# Side-chain changes in a minibinder against a bacterial Zf-CGNR protein

A tryptophan in the N-terminal loop marks one end of the binding site on the target, a bacterial Zf-CGNR multi-domain protein. The binder is a three-helix design of 63 residues. None of the binders described here has been made or assayed, and all structures and binding effects are predictions.

Target sequence: MPWPPRFLFIAGRLSIDFALTGGEGERAQWERWHTPEDFADWARACPLLAVDVRVERLDLIDARELREALWWGAQAVLRGDTVSREIQHLLSRFAEQPNLVPVMRAGEMHWLDPTAAQVFSSVSRDAIELFGTGLRSRLRECRNPICGLLFVDLSRPGKRLWCTMRRCGNLNKIARYRTGHGIAESND

Starting binder sequence: SNKSPKEIHYIVYLYIQAIQVHYKSKGIELSDEQLAEIFNENKKIYDKYGEEELFKYIKKIVQ

In the starting model, target Trp3 meets Tyr15 of binder helix 1 and Phe55, Ile58, Lys59 and Val62 of helix 3. Helix 1 also runs across target Phe7, Leu8 and Leu149, while helix 2 reaches target Arg166, Arg167 and Leu171. Each trial modifies the baseline, the best design so far, and is compared with it.

## Trial 1: Pro5 to Val and Ala36 to Arg

Changing binder Pro5 to Val and Ala36 to Arg gives a large predicted loss. In the baseline, the proline only grazes target Ile146 from the start of helix 1, and Ala36 in helix 2 rests against target Leu171. The variant cannot be placed reliably on the target. An arginine may be poorly suited to the neighborhood of positively charged target Arg167, but either change could be responsible.

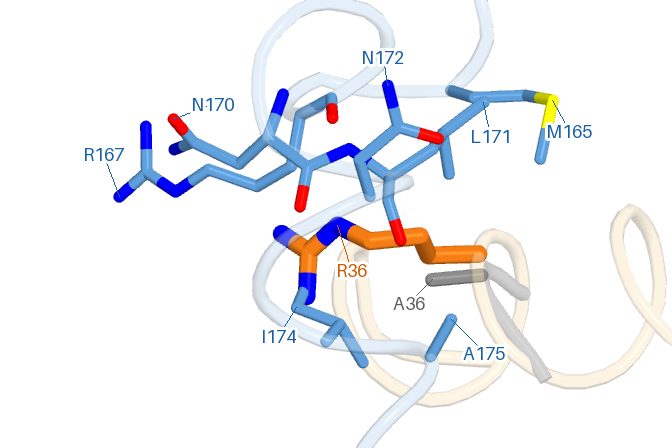
Ala36 to Arg, overlaid on the baseline pose near target Met165, Arg167 and Leu171, with the old side chain gray, the new one orange and target residues blue. In every panel, a dashed line is a polar contact in that particular model; some don't hold up in repeat predictions, and the text doesn't count them.

## Trial 2: Tyr57 to Phe

With binder Tyr57 changed to Phe, predicted binding is essentially unchanged. Neither ring at this helix 3 position keeps a persistent contact with the target, so the hydroxyl probably has little to offer the interface. The baseline keeps Tyr57.

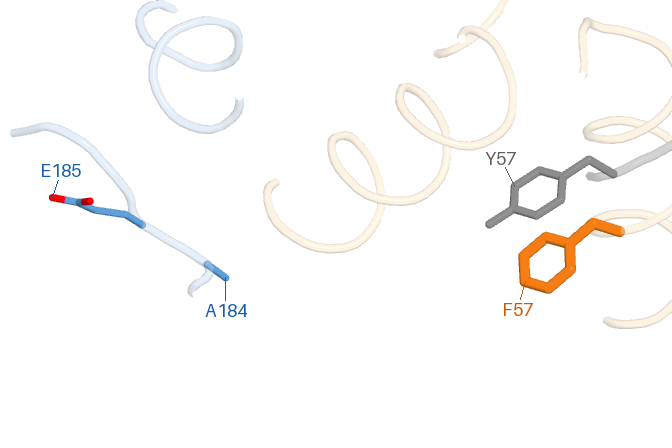
Tyr57 to Phe, shown with target Ala184 and Glu185.

## Trial 3: Leu14 to Val

The binder change Leu14 to Val is computed to be strongly unfavorable. The leucine extends from helix 1 onto target Phe7 and Leu8, whereas the valine variant has no dependable binding geometry. Valine is shorter, branches closer to the backbone and is less suited to a helix, so it plausibly fails to fill this hydrophobic patch.

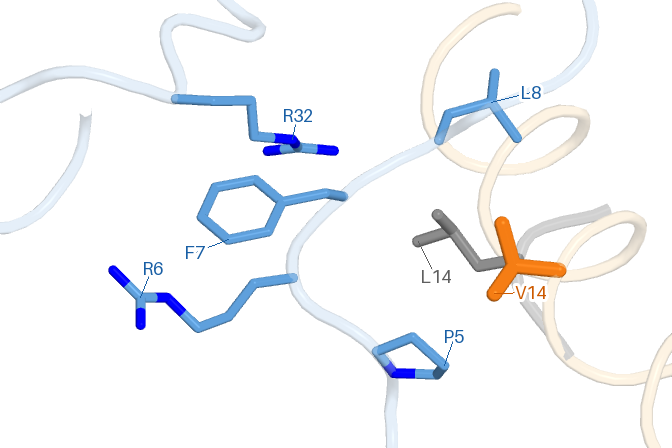
Leu14 to Val, shown with target Pro5, Phe7 and Leu8.

## Trial 4: Leu14 to Phe and Val62 to Leu

A binder combining Leu14 to Phe with Val62 to Leu underperforms the baseline in silico by a wide margin. The changes enlarge the side chains facing target Phe7 and Leu8 (position 14) and target Trp3 (position 62), and the resulting complex is too uncertain to interpret. Together with trial 3, this suggests that position 14 needs leucine's shape as well as its hydrophobicity, although Leu62 may share the blame.

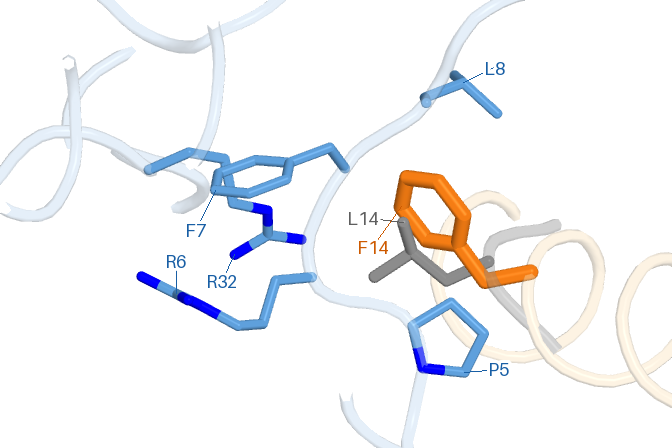
Leu14 to Phe, shown with target Phe7, Leu8 and Arg32.

## Trial 5: Ala36 to Leu

Changing binder Ala36 to Leu leaves predicted binding about where it was. Both residues lie against target Leu171, and the longer side chain finds no additional partner. The position appears to have room for more hydrophobic bulk without rewarding it, and the starting design remains the baseline.

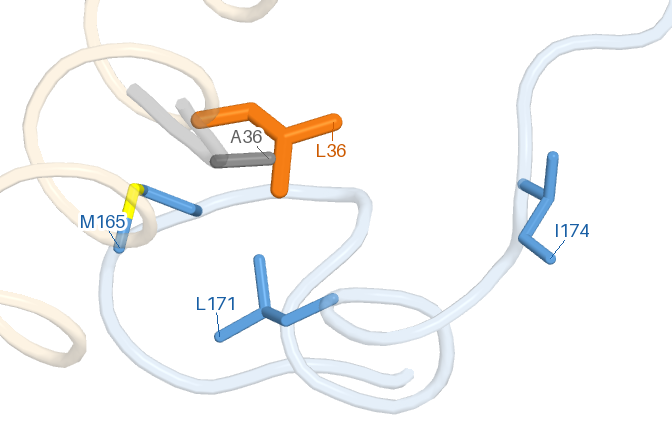
Ala36 to Leu, shown with target Met165, Leu171 and Ile174.

## Trial 6: Tyr13 to Leu

Changing binder Tyr13 to Leu gives a predicted gain. The tyrosine, in helix 1, touches target Leu8, Leu149, Cys163 and Cys168, of which the leucine retains only Leu8. Elsewhere, binder Lys6 comes into contact with target Glu26. One reading is that the aromatic ring crowds this largely nonpolar surface, and that a smaller aliphatic group lets the helix settle better. Leu13 enters the baseline.

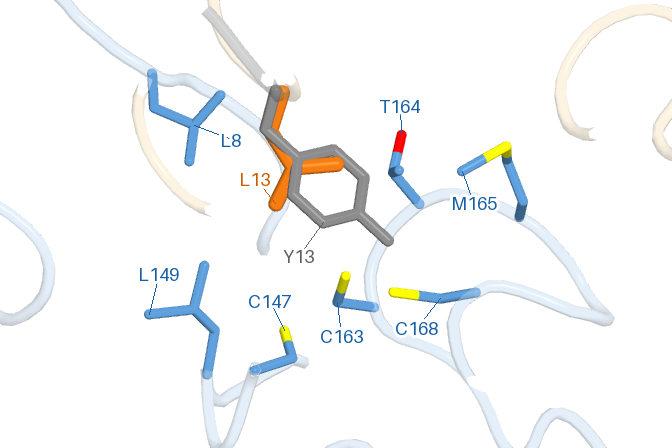
Tyr13 to Leu, shown with target Leu8, Leu149, Cys163 and Cys168.

## Trial 7: Ile16 to Thr and Glu29 to Asp

With the binder changes Ile16 to Thr and Glu29 to Asp, predicted binding is improved. Position 16 lies in helix 1 and position 29 in the following loop, and neither engages the target consistently before or after. Binder Leu14 also gives up a contact with target Pro5. The contacts do not explain the gain, which cannot be assigned to either change alone. Both are carried forward.

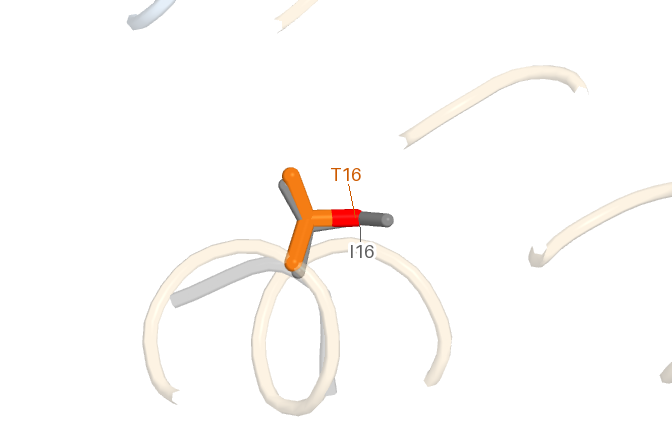
Ile16 to Thr, with no target residue near enough to be shown.

## Trial 8: Gln17 to Ser

The binder change Gln17 to Ser is computed to be unfavorable. From helix 1, the glutamine hydrogen-bonds to the backbone of target Phe7 and Phe9 and lies against target Leu8. Serine only brushes target Leu8, Phe9 and Ile10. The binder shifts, bringing its Ala18 onto target Trp3, while its Lys59 leaves that ring and its Phe39 leaves target Gly169. Glutamine's amide can both donate and accept hydrogen bonds, which suits exposed loop backbone, and serine is probably too short to substitute.

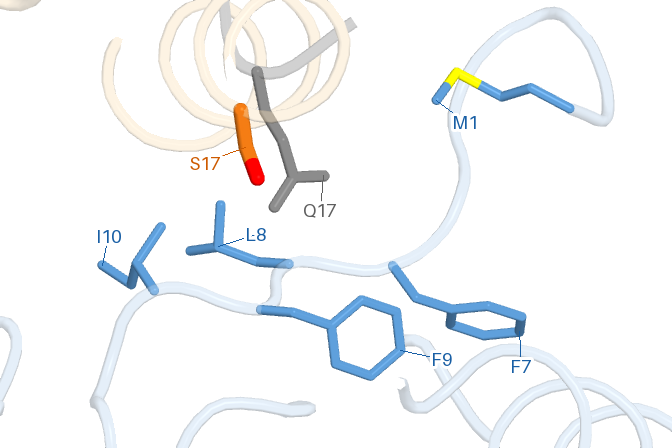
Gln17 to Ser, shown with target Phe7, Leu8, Phe9 and Ile10.

## Trial 9: Tyr10 to Val

When binder Tyr10 is changed to Val, predicted binding is sharply reduced. This helix 1 tyrosine sits among target Leu8, Trp30, Arg32 and Leu149 and hydrogen-bonds to the backbone of target Leu20. Valine makes only marginal contact with target Leu8 and Arg32. Binder Lys6, His9 and Ala18 also lose contacts, although Leu14 regains target Pro5. The pocket seems to need a large ring with a polar tip, and valine supplies neither feature.

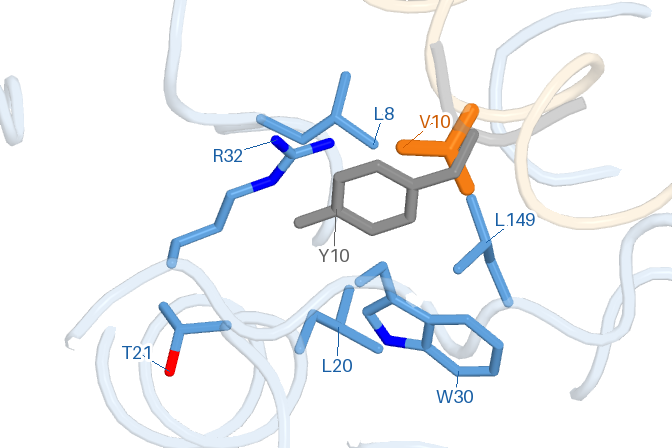
Tyr10 to Val, shown with target Leu8, Leu20, Trp30, Arg32 and Leu149.

## Trial 10: Tyr15 to Arg and Lys59 to Gln

Together, the binder changes Tyr15 to Arg and Lys59 to Gln produce a large predicted loss. Tyr15 lies against target Trp3 and Pro5, whereas arginine scarcely reaches the proline. Gln59 preserves the lysine's contact with Trp3. Further away, binder Tyr10 loses its backbone hydrogen bond and its contact with target Leu149, and binder Phe39 parts from target Gly169. Lost aromatic packing at position 15 is the likelier cause, though the trial does not separate the changes.

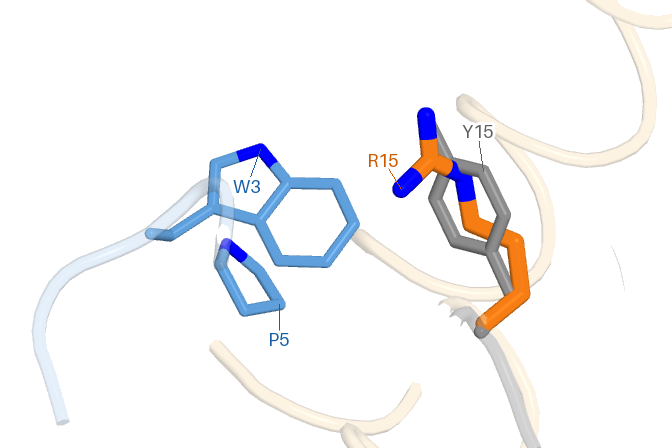
Tyr15 to Arg, shown with target Trp3 and Pro5.

## Trial 11: Leu13 to Ile and Ala36 to Met

The binder carrying Leu13 to Ile and Ala36 to Met underperforms in silico. Isoleucine still meets target Leu8. Methionine lies along target Arg167 and Leu171, where the baseline alanine only skims target Met165 and Arg167. Meanwhile, binder His9 and Phe39 lose target Cys168 and Gly169, respectively. Either isoleucine's branching or methionine's length could displace the binder from that segment. The baseline retains Leu13 and Ala36.

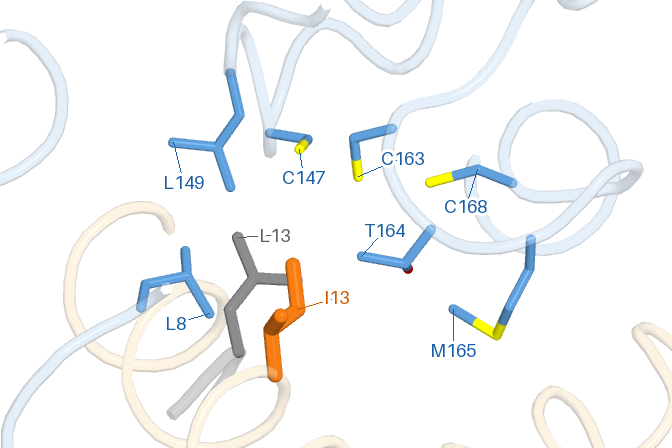
Leu13 to Ile, shown with target Leu8, Leu149, Met165 and Cys168.

## Trial 12: Phe55 to Ser

The binder carrying Phe55 to Ser outperforms the baseline in silico. The phenylalanine in helix 3 presses against target Trp3 and Pro4, and the serine instead forms a hydrogen bond to Trp3. Binder Ala18 moves from target Pro5 to Trp3, binder Leu14 picks up that proline, and binder Gln63 hydrogen-bonds to the backbone of target Met1. A small polar residue may let the target's N-terminal loop fit more closely against helices 1 and 3. Ser55 joins the baseline.

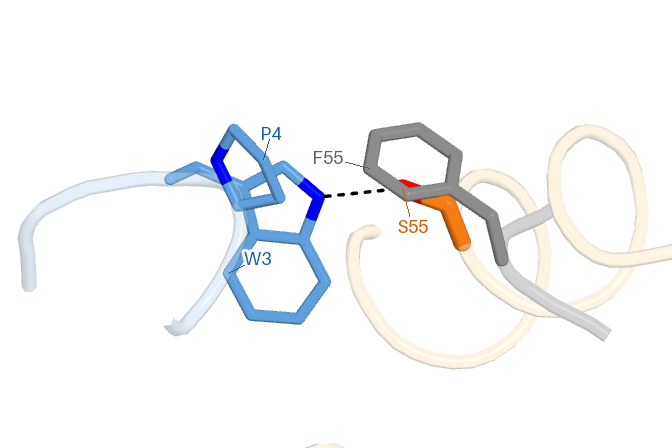
Phe55 to Ser, shown with target Trp3 and Pro4.

## Trial 13: Thr16 to Met and Phe39 to Lys

Changing binder Thr16 to Met and Phe39 to Lys results in a predicted loss. In the current baseline, Thr16 touches target Met165, while Phe39 in helix 2 has no lasting target partner. Both new side chains reach Met165, but binder Tyr10 loses target Leu149 and binder Asp32 loses target Arg166. Crowding around Met165 or added positive charge near the target's arginines could account for this, and neither change is kept.

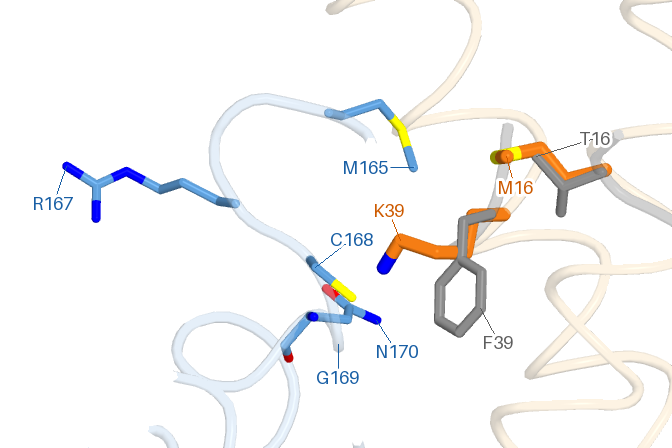
Thr16 to Met and Phe39 to Lys, shown with target Met165, Arg167 and Gly169.

## Trial 14: Gln20 to Glu

The binder change Gln20 to Glu is computed to be roughly neutral. Neither the amide nor the acid at this helix 1 position holds a contact with the target. Binder Lys6 gains a hydrogen bond to the backbone of target Pro145, binder Asp32 trades target Arg166 for Trp162, and binder Leu35 loses target Met165. These differences may offset one another, and Gln20 stays.

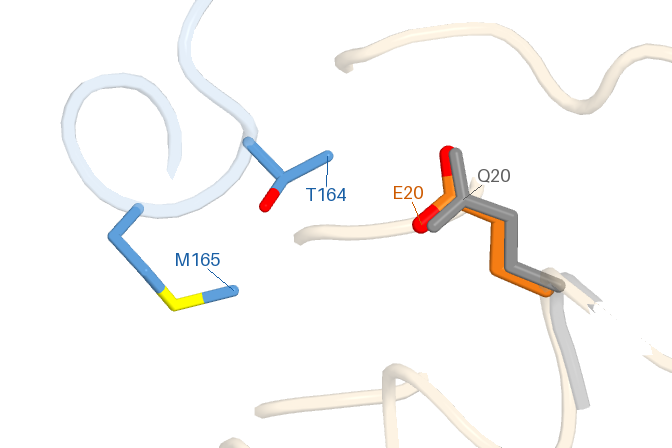
Gln20 to Glu, shown with target Thr164 and Met165.

## Trial 15: Lys59 to Leu

Changing binder Lys59 to Leu brings no clear predicted gain or loss. Leucine rests against target Trp3 as lysine does, although binder Gln63 loses its hydrogen bond to target Met1. The contact with Trp3 therefore seems to rely on lysine's hydrocarbon portion more than its charge. The baseline is retained.

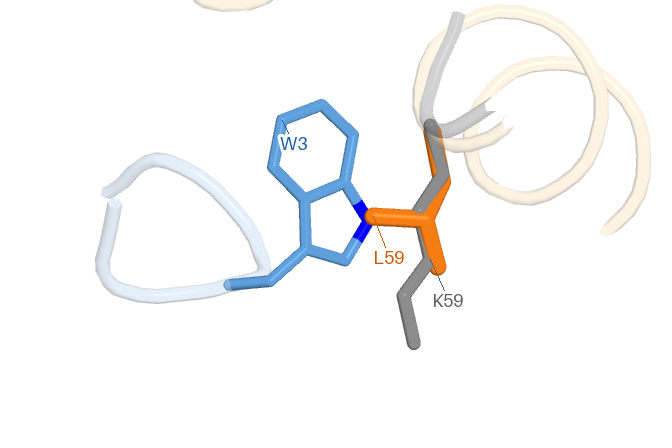
Lys59 to Leu, shown with target Trp3.

## Trial 16: Glu37 to Gln and Lys59 to Ala

After the binder changes Glu37 to Gln and Lys59 to Ala, predicted binding is effectively unchanged. Position 37 in helix 2 has no regular target partner in either form, and even alanine at position 59 still touches target Trp3. Unless the effects cancel, neither the charge at 37 nor the length at 59 appears to matter much. Neither change is adopted.

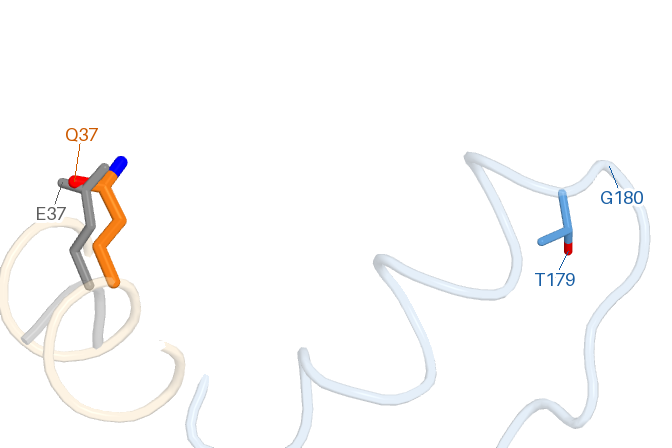
Glu37 to Gln, shown with target Thr179 and Gly180.

## The final design: Tyr13 to Leu, Ile16 to Thr, Glu29 to Asp and Phe55 to Ser

The best design of the series is the baseline set in trial 12. It far outperforms the starting binder in silico, and its interface is modelled with confidence.

Final binder sequence: SNKSPKEIHYIVLLYTQAIQVHYKSKGIDLSDEQLAEIFNENKKIYDKYGEEELSKYIKKIVQ

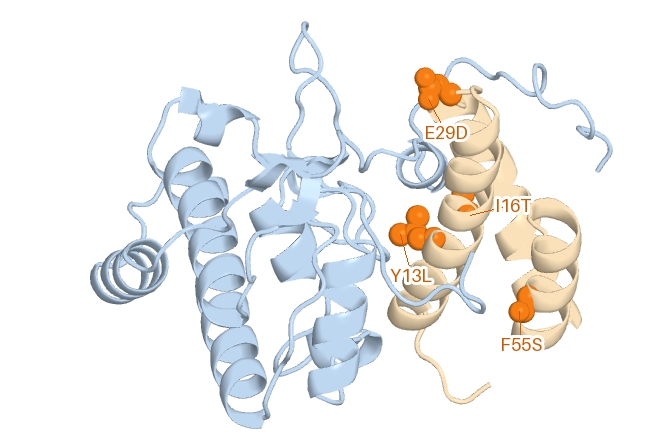
The final complex, with the target pale blue, the binder pale orange and the side chains that differ from the start as orange spheres.

## What the predictions favor

The predictions favor an interface carried by binder helix 1. Tyr10 fills the pocket formed by target Leu8, Trp30, Arg32 and Leu149 and bonds to the Leu20 backbone. Binder Leu14 fits against target Phe7 and Leu8, and binder Gln17 offers an amide long enough to reach the backbone of the same loop. Shortening these residues to valine (10 and 14) or serine (17) reduces predicted binding. At binder position 13, leucine is preferred to the bulkier tyrosine.

Around target Trp3, the models favor a small hydrogen-bonding serine over phenylalanine at binder position 55, and probably an aromatic ring at 15. Binder position 59 accepts lysine, leucine or alanine, and conservative changes at 20, 37 and 57 make little predicted difference. Thr16 and Asp29 are supported only as a pair.

Paired trials also argue, less directly, for avoiding phenylalanine at binder position 14, arginine at 15, and positive charge at 36 or 39 near the target's arginines. In these models, adding bulk at the interface brings no gain, and the preferred side chains are those that appear to match the space and hydrogen-bonding partners available.